The target was holo-ACP synthase from Methanomicrobiales.

Target sequence: MDFMQISIGTDIVTIRRFNDIVNNEEYSFLQKNYSDNELDYCFSKENACSHLAGRFAGKEAVIKALYAYGLKPVAYKKIEILNDENGVPKVWIKVKSYEKLKTEISISHCEDKAIAFAIIYGVLEK

Starting minibinder: NLEMLRQWLRLLEWRVEDTRAFIANGGEPGKNSAYYAYLYAQGDKVASDDPNDGYEPVPSLEEHLRRLLARIEEVREMIAEEERREAQ

Here is the predicted structure of the unmutated complex.
């Protein structure tokens, strides 16, 4: 009998933190925590810092969900969040040993904060 | 907007300088082990040290640098186009 294990995570961040990071040219933070594709996407937008904040909250949410699932965390750069053609955020955990996990996220923001919610699930064999 | 494009260019230029500095301090640009040493120096110490524990092929430092330089040229073109529009 197979049971699906489901784990969740959520996080909230202040968008101003990312305005400060960009304005202070803290590029090592950006390189460490975001993939090239994510940086290209975010900086192509007029509100780049809002997009950076949302992805960071998403990465934190995924990390929390992994922990709740009983799995090791991964580098933030390996959690890639990109929008599909309909503007829906999609997430990939770029670690081969985690390739069979299903991961879903939702990201929302207001003027000063971004929030993300992540679900991780898979088929458990017992 | 033009200010955000210029920030993007500065980020890319910083990344080129950072990669070149790592190579100059003993990295071997053509080996995947050098790329992992580069990531490790940036604090990427979680999940796995296995270079094949990912979906995407791990680029050499030389290939990484080439991709950054190509992106810089693309962003420079975007900036030039936007400057022409604002000169109207």
């Amino acid at each position: 009998m197979d049971f699906m294990q489901i784990s969740i995570g959520t996080d909230i961040v202040t968008i101003r933190r990312f305005n400060d990071i960009v304005n202070n040219e803290e590029y090592s933070f950006l390189q460490k925590n975001y993939s090239d594709n994510e940086l290209d996407y975010c900086f192509s937008k007029e509100n780049a810092c809002s997009h950076l904040a949302g992805r960071f909250a998403g990465k934190e949410a995924v990390i929390k969900a992994l922990y709740a699932y009983g799995l090791k965390p991964v580098a933030y750069k390996k959690i890639e969040i990109l929008n599909d053609e309909n503007g829906v955020p999609k997430v990939w955990i770029k670690v081969k040993s985690y390739e069979k996990l299903k991961t879903e996220i939702s990201i929302s923001h207001c003027e000063d904060k971004a929030i993300a919610f992540a679900i991780i699930y898979g088929v458990l064999e017992k | 907007n033009l200010e955000m494009l210029r920030q993007w260019l500065r980020l890319l230029e910083w990344r080129v300088e950072d990669t070149r500095a790592f190579i100059a301090n003993g990295g071997e640009p053509g080996k995947n082990s050098a790329y992992y040493a580069y990531l490790y120096a940036q604090g990427d110490k979680v999940a796995s040290d296995d270079p094949n524990d990912g979906y995407e092929p791990v680029p050499s430092l030389e290939e990484h640098l080439r991709r950054l330089l190509a992106r810089i040229e693309e962003v420079r073109e975007m900036i030039a186009e936007e400057e022409r529009r604002e000169a109207q």

All structures and effects on binding described here were computed, not measured.

## Trial 1: R10E, Y55R

In the starting design, the first reference, binder R10 on helix 1 formed a salt bridge with target E25 and lay against Y27, while binder loop residue Y55 touched target E99 and hydrogen-bonded to its backbone. With R10E and Y55R, predicted binding worsened. No reliable pose emerged, but a glutamate facing target E25 would plausibly be repelled.

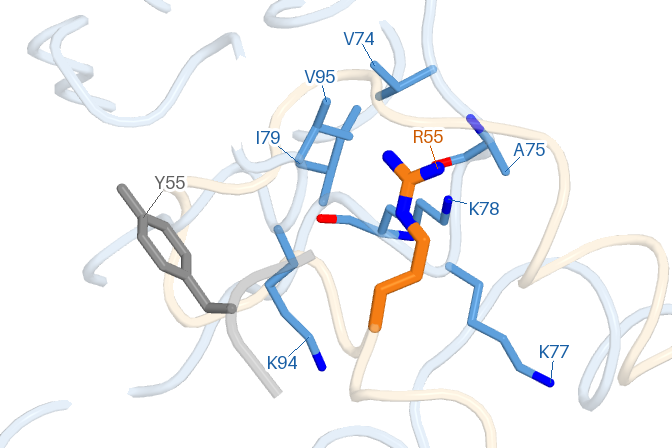
Y55R on the reference pose, with the old side chain gray, the new one orange and target residues, including K77, K78 and K94, blue. In every panel, a dashed line is a polar contact in that particular model; a bond that most other predictions lack is treated as absent in the text.

## Trial 2: Y38S, Y55K

Binder Y38 on helix 2 had no stable contact, and Y55 held target E99. For this binder, the pair was predicted to be roughly neutral, and the reference stayed. The pose shifted: S38 hydrogen-bonded to target K77, K55 found no lasting partner, and binder D18 lost its hydrogen bond to target Q31. Gains and losses may have cancelled.

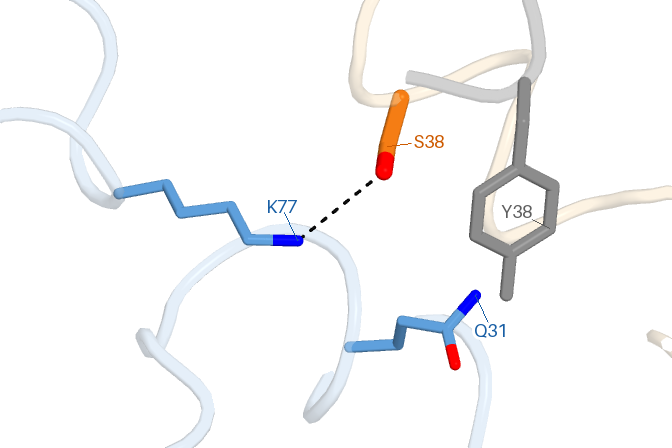
Y38S near target Q31 and K77, with the old binder laid onto the new pose.

## Trial 3: R71N

Binder R71 reached from helix 3 to form a salt bridge with target D40. What R71N produced was weaker predicted binding. The variant could not be placed confidently, but short, neutral asparagine probably could not replace that charge pair.

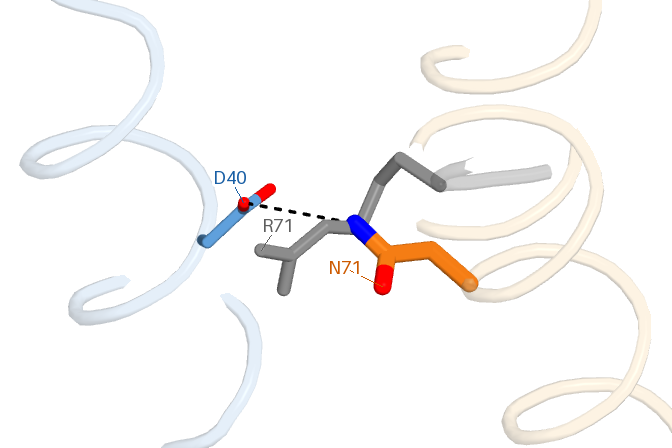
R71N beside target D40.

## Trial 4: Q7Y

Binder Q7 on helix 1 rested on target V22 and hydrogen-bonded to target Y27. With Q7Y, modelled binding worsened sharply. The pose was uncertain; a rigid ring may fit poorly where the slimmer, flexible amide sat.

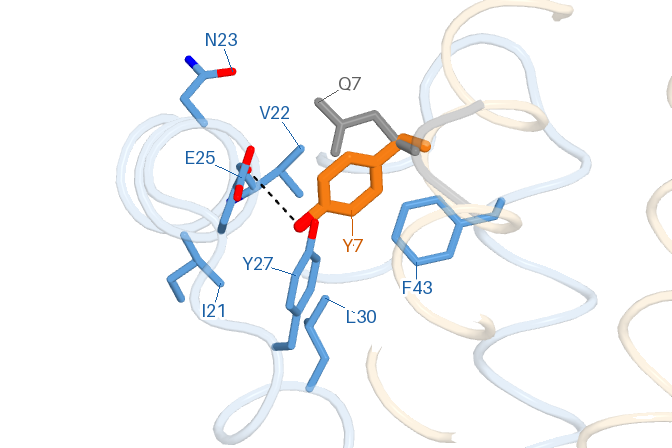
Q7Y among target V22, E25, Y27 and F43.

## Trial 5: R10D, R15E, D44I

On helix 1, binder R10 and R15 paired with target E25 and D36 respectively, while binder loop residue D44 had no regular partner. Together, the changes were predicted to hinder binding severely. No dependable pose resulted. Turning both salt bridges into like-charge pairs is a likely cause, though D44I was not tested separately.

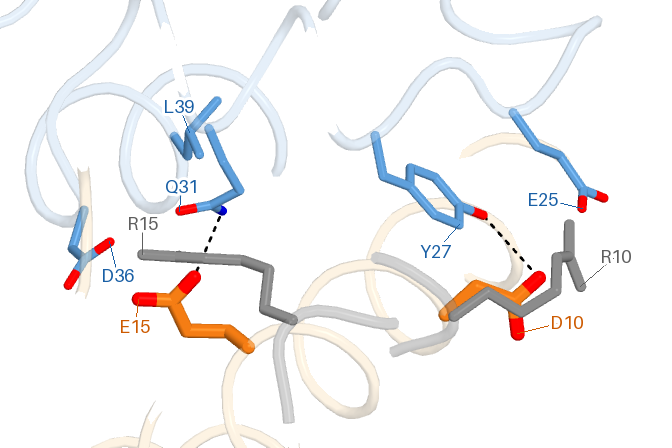
R15E and R10D with target E25, Y27, Q31 and D36.

## Trial 6: Q42K, A47M, Y55F

Binder Q42 on helix 2 made no steady contact, loop residue A47 grazed target P73, V74 and V95, and binder Y55 engaged target E99. What these changes produced was weaker computed binding, with no trustworthy pose. Phenylalanine lacks tyrosine's hydroxyl, but trial 2 had tolerated losing the bond to E99, so the cause remained unclear.

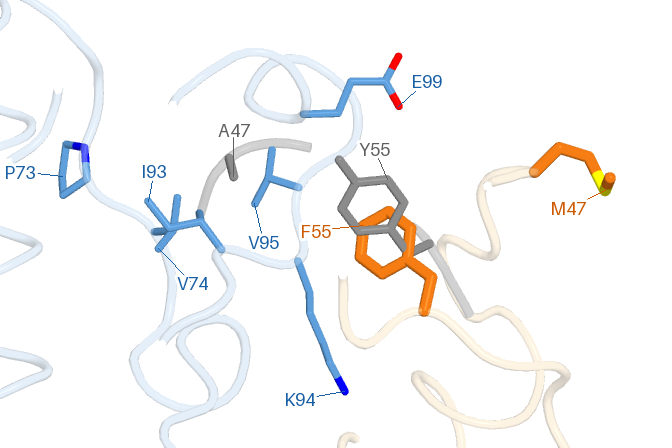
Y55F and A47M near target P73, V74, V95 and E99.

## Trial 7: N1T, Q7L

The binder's terminal N1 brushed target E46, and Q7 met target V22 and Y27. With N1T and Q7L, predicted binding worsened. The pose was unresolved and N1T may have contributed, but both leucine and tyrosine had now fared poorly at position 7, suggesting that glutamine's shape and polar amide suited the site.

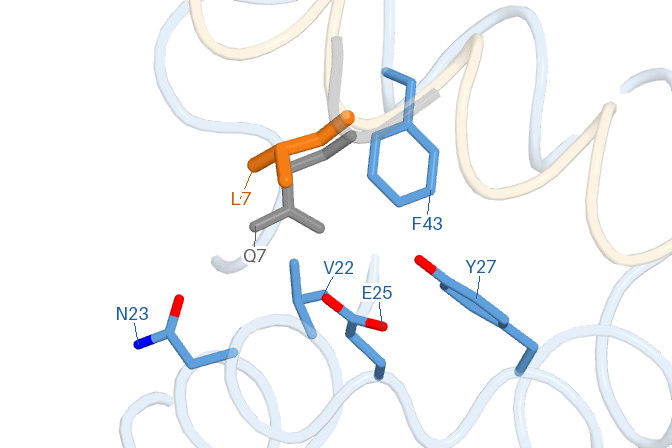
Q7L near target V22, Y27 and F43.

## Trial 8: W8K

Binder W8 on helix 1 lay across target D40, F43 and S44. For this binder, W8K was predicted to hinder binding greatly. No convincing pose was found. Although lysine could in principle pair with D40, it probably could not replace the broad ring against F43.

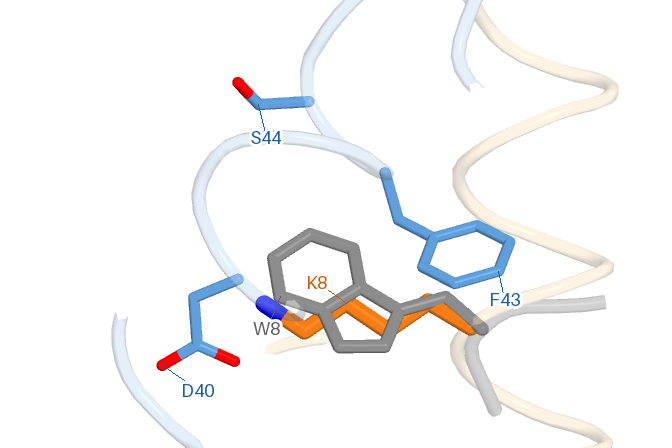
W8K facing target D40, F43 and S44.

## Trial 9: L11Y, V46I, H64R

Binder L11 on helix 1 sat among target Y27, L30, L39 and F43. The binder's loop residue V46 touched target P73 and V74, and its H64 on helix 3 skimmed target D36. What the changes produced was tighter predicted binding, and this became the reference.

Y11 traded target F43 for Q31, I46 kept only target V74, and R64 had no stable partner. Elsewhere, binder R15, P51 and Y55 gained contacts with target Q31, K78 and K94 respectively, while W8 left target S44. Tyrosine may suit a hydrophobic patch with a polar rim, but no change was isolated.

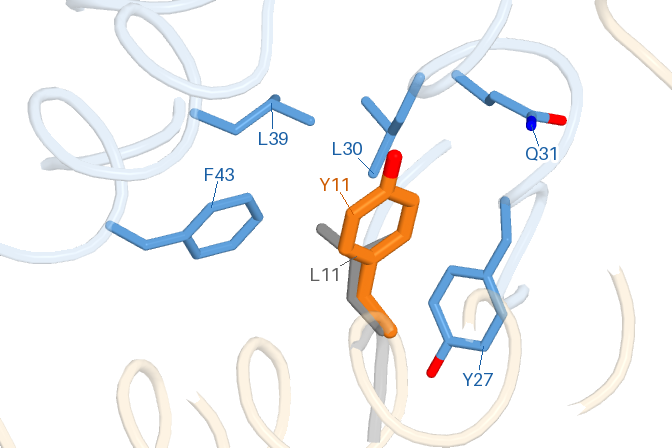
L11Y among target Y27, L30, Q31, L39 and F43.

## Trial 10: W14Y, S48N, E56K

Binder W14 on helix 1 covered target Y27, S28 and Q31. In the binder's loop, S48 had no steady contact and E56 formed a salt bridge with target K94. With these changes, modelled binding worsened. Y14 reached only target Y27, neither N48 nor K56 engaged, and binder P51 lost its backbone hydrogen bond to target K78. The smaller ring and the charge reversal were both plausible causes.

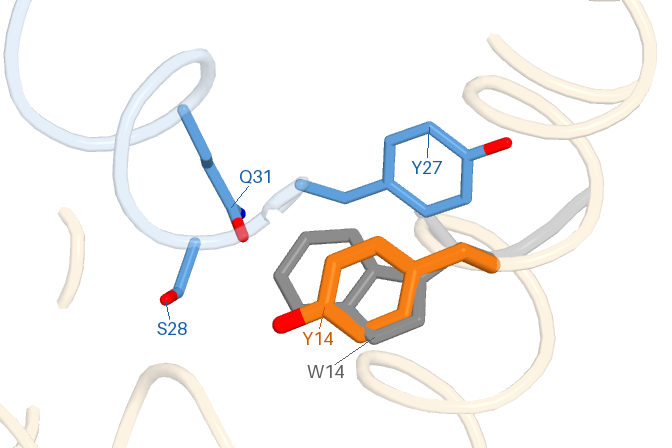
W14Y against target Y27, S28 and Q31.

## Trial 11: A47V, S60A

Binder A47 now touched target Y98 and shared a backbone hydrogen bond with target P73, while binder S60 on helix 3 had no lasting contact. The pair was predicted to help binding and was carried into the reference.

V47 kept those contacts and added target K72 and V95, whereas A60 stayed unengaged. Binder Y35 and Y38 settled onto target A75, and binder D49 onto target V95, though some other contacts lapsed. Valine's branched side chain probably filled this largely nonpolar site better, but S60A could also have contributed.

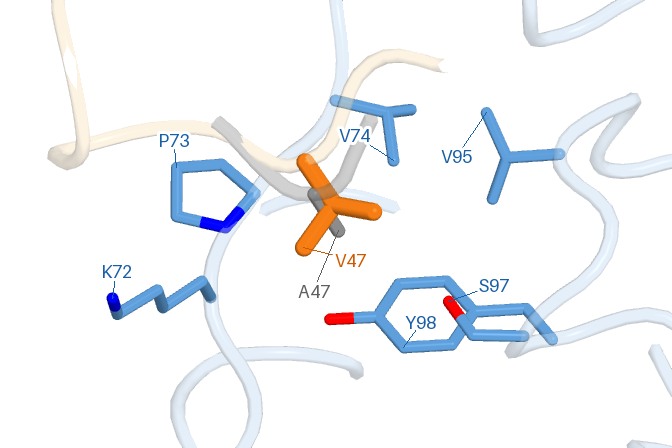
A47V among target K72, P73, V95 and Y98.

## Trial 12: R10A, R15F

Binder R10 paired with target E25, while R15 paired with target D36 and leaned on Q31. What these changes produced was much weaker predicted binding. A10 only grazed target Y27, and F15 scarcely reached target Q31 and D36. Losing the salt bridges therefore seemed costly even without charge reversal.

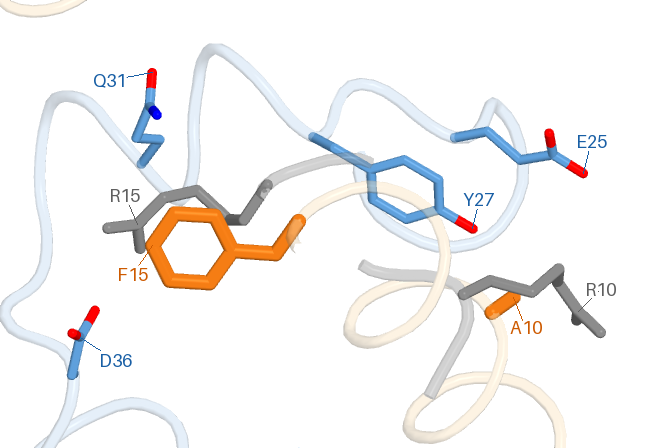
R15F and R10A with target E25, Y27, Q31 and D36.

## Trial 13: A34K, V47A

Binder A34 on helix 2 rested on target S28, and V47 engaged target K72, P73, V95 and Y98. With A34K and V47A, computed binding worsened. K34 hardly met S28, A47 held no steady contact, and binder Y35 and Y38 came off target A75. This fitted the idea that valine anchored the loop, although the long lysine may also have displaced helix 2.

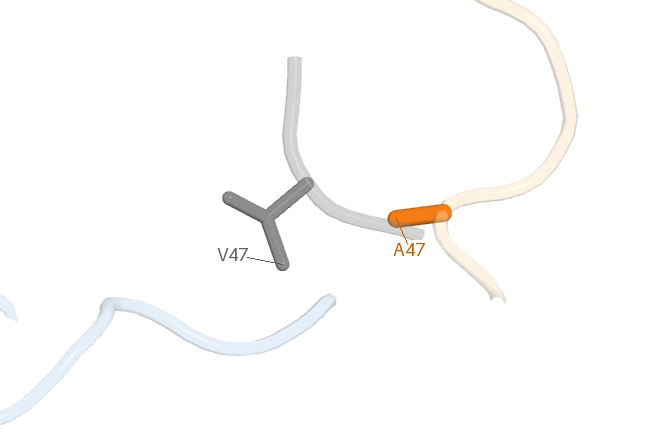
V47A with the old binder laid onto the new pose and no target residue close enough to draw.

## Trial 14: R15P, A34L

Binder R15 contacted target Q31 and D36, and binder A34 touched target S28. For this binder, the pair was predicted to hinder binding severely. There was no reliable pose, but proline removes the charge and likely disrupted helix 1. Leucine may have added crowding.

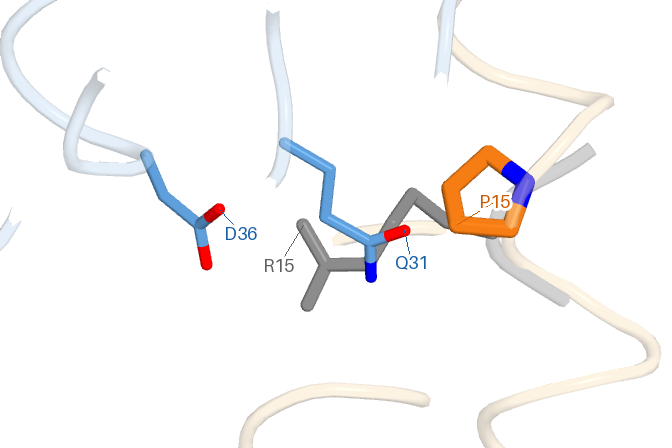
R15P near target Q31 and D36.

## Trial 15: S33N

Binder S33, in the loop before helix 2, made no consistent contact. What S33N produced was tighter predicted binding, making it the new reference. N33 merely brushed target Q31, so the contacts did not explain the gain.

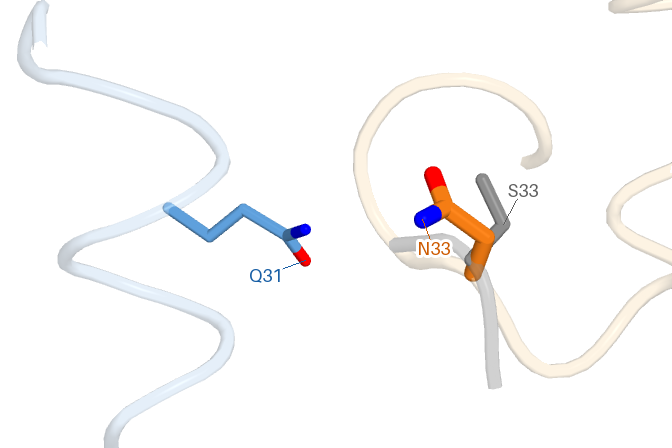
S33N near target Q31.

## Trial 16: W8Y, W14L, Y35E

Binder W8 lay on target D40 and F43, W14 on target Y27, S28 and Q31, and helix 2's Y35 on target A75 and K77. With these changes, predicted binding worsened greatly.

Y8 kept its partners, added target L39 and hydrogen-bonded to D40. L14 retained only target Y27, and E35 formed a salt bridge with target K77 but left A75. The new polar bonds apparently could not offset the lost aromatic surface, though no single change could be blamed.

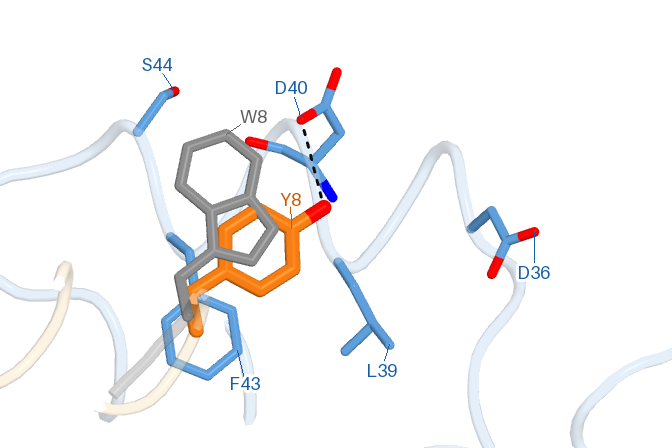
W8Y beside target L39, D40 and F43.

## The resulting design

The best design came from trial 15. It carried L11Y, S33N, V46I, A47V, S60A and H64R, had a confidently modelled interface, and was predicted to bind far better than the start.

Final sequence: NLEMLRQWLRYLEWRVEDTRAFIANGGEPGKNNAYYAYLYAQGDKIVSDDPNDGYEPVPALEERLRRLLARIEEVREMIAEEERREAQ

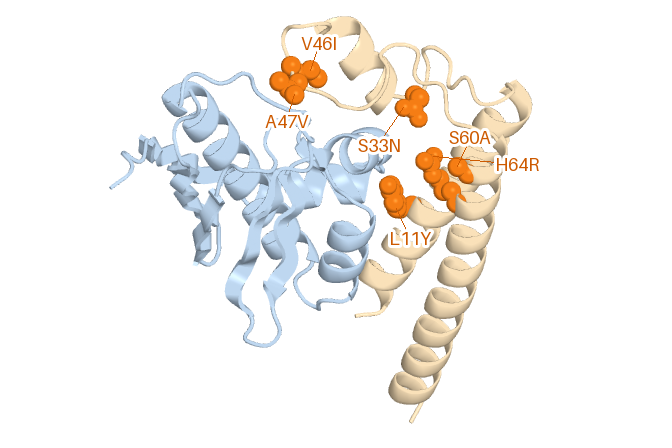
The whole final complex, with the target pale blue, the binder pale orange and changed side chains as orange spheres.

The predictions favored a first helix with large aromatics: W8 against target F43, Y11 against target Y27, L30 and L39, and W14 across target Y27, S28 and Q31. Around these, they favored glutamine at binder position 7 and arginines at 15 and 71, facing target D36 and D40. A second patch used binder Y35 and Y38 on target A75, with a branched hydrophobic V47 against target V95 and Y98. Asparagine was preferred at binder position 33 for unclear reasons.

Only positions 7, 8, 33 and 71 were changed alone, so the other preferences are less certain. The predictions argued against shrinking W14 or V47, putting lysine at 8, removing the arginines at 10 and 15 together, or placing proline within helix 1.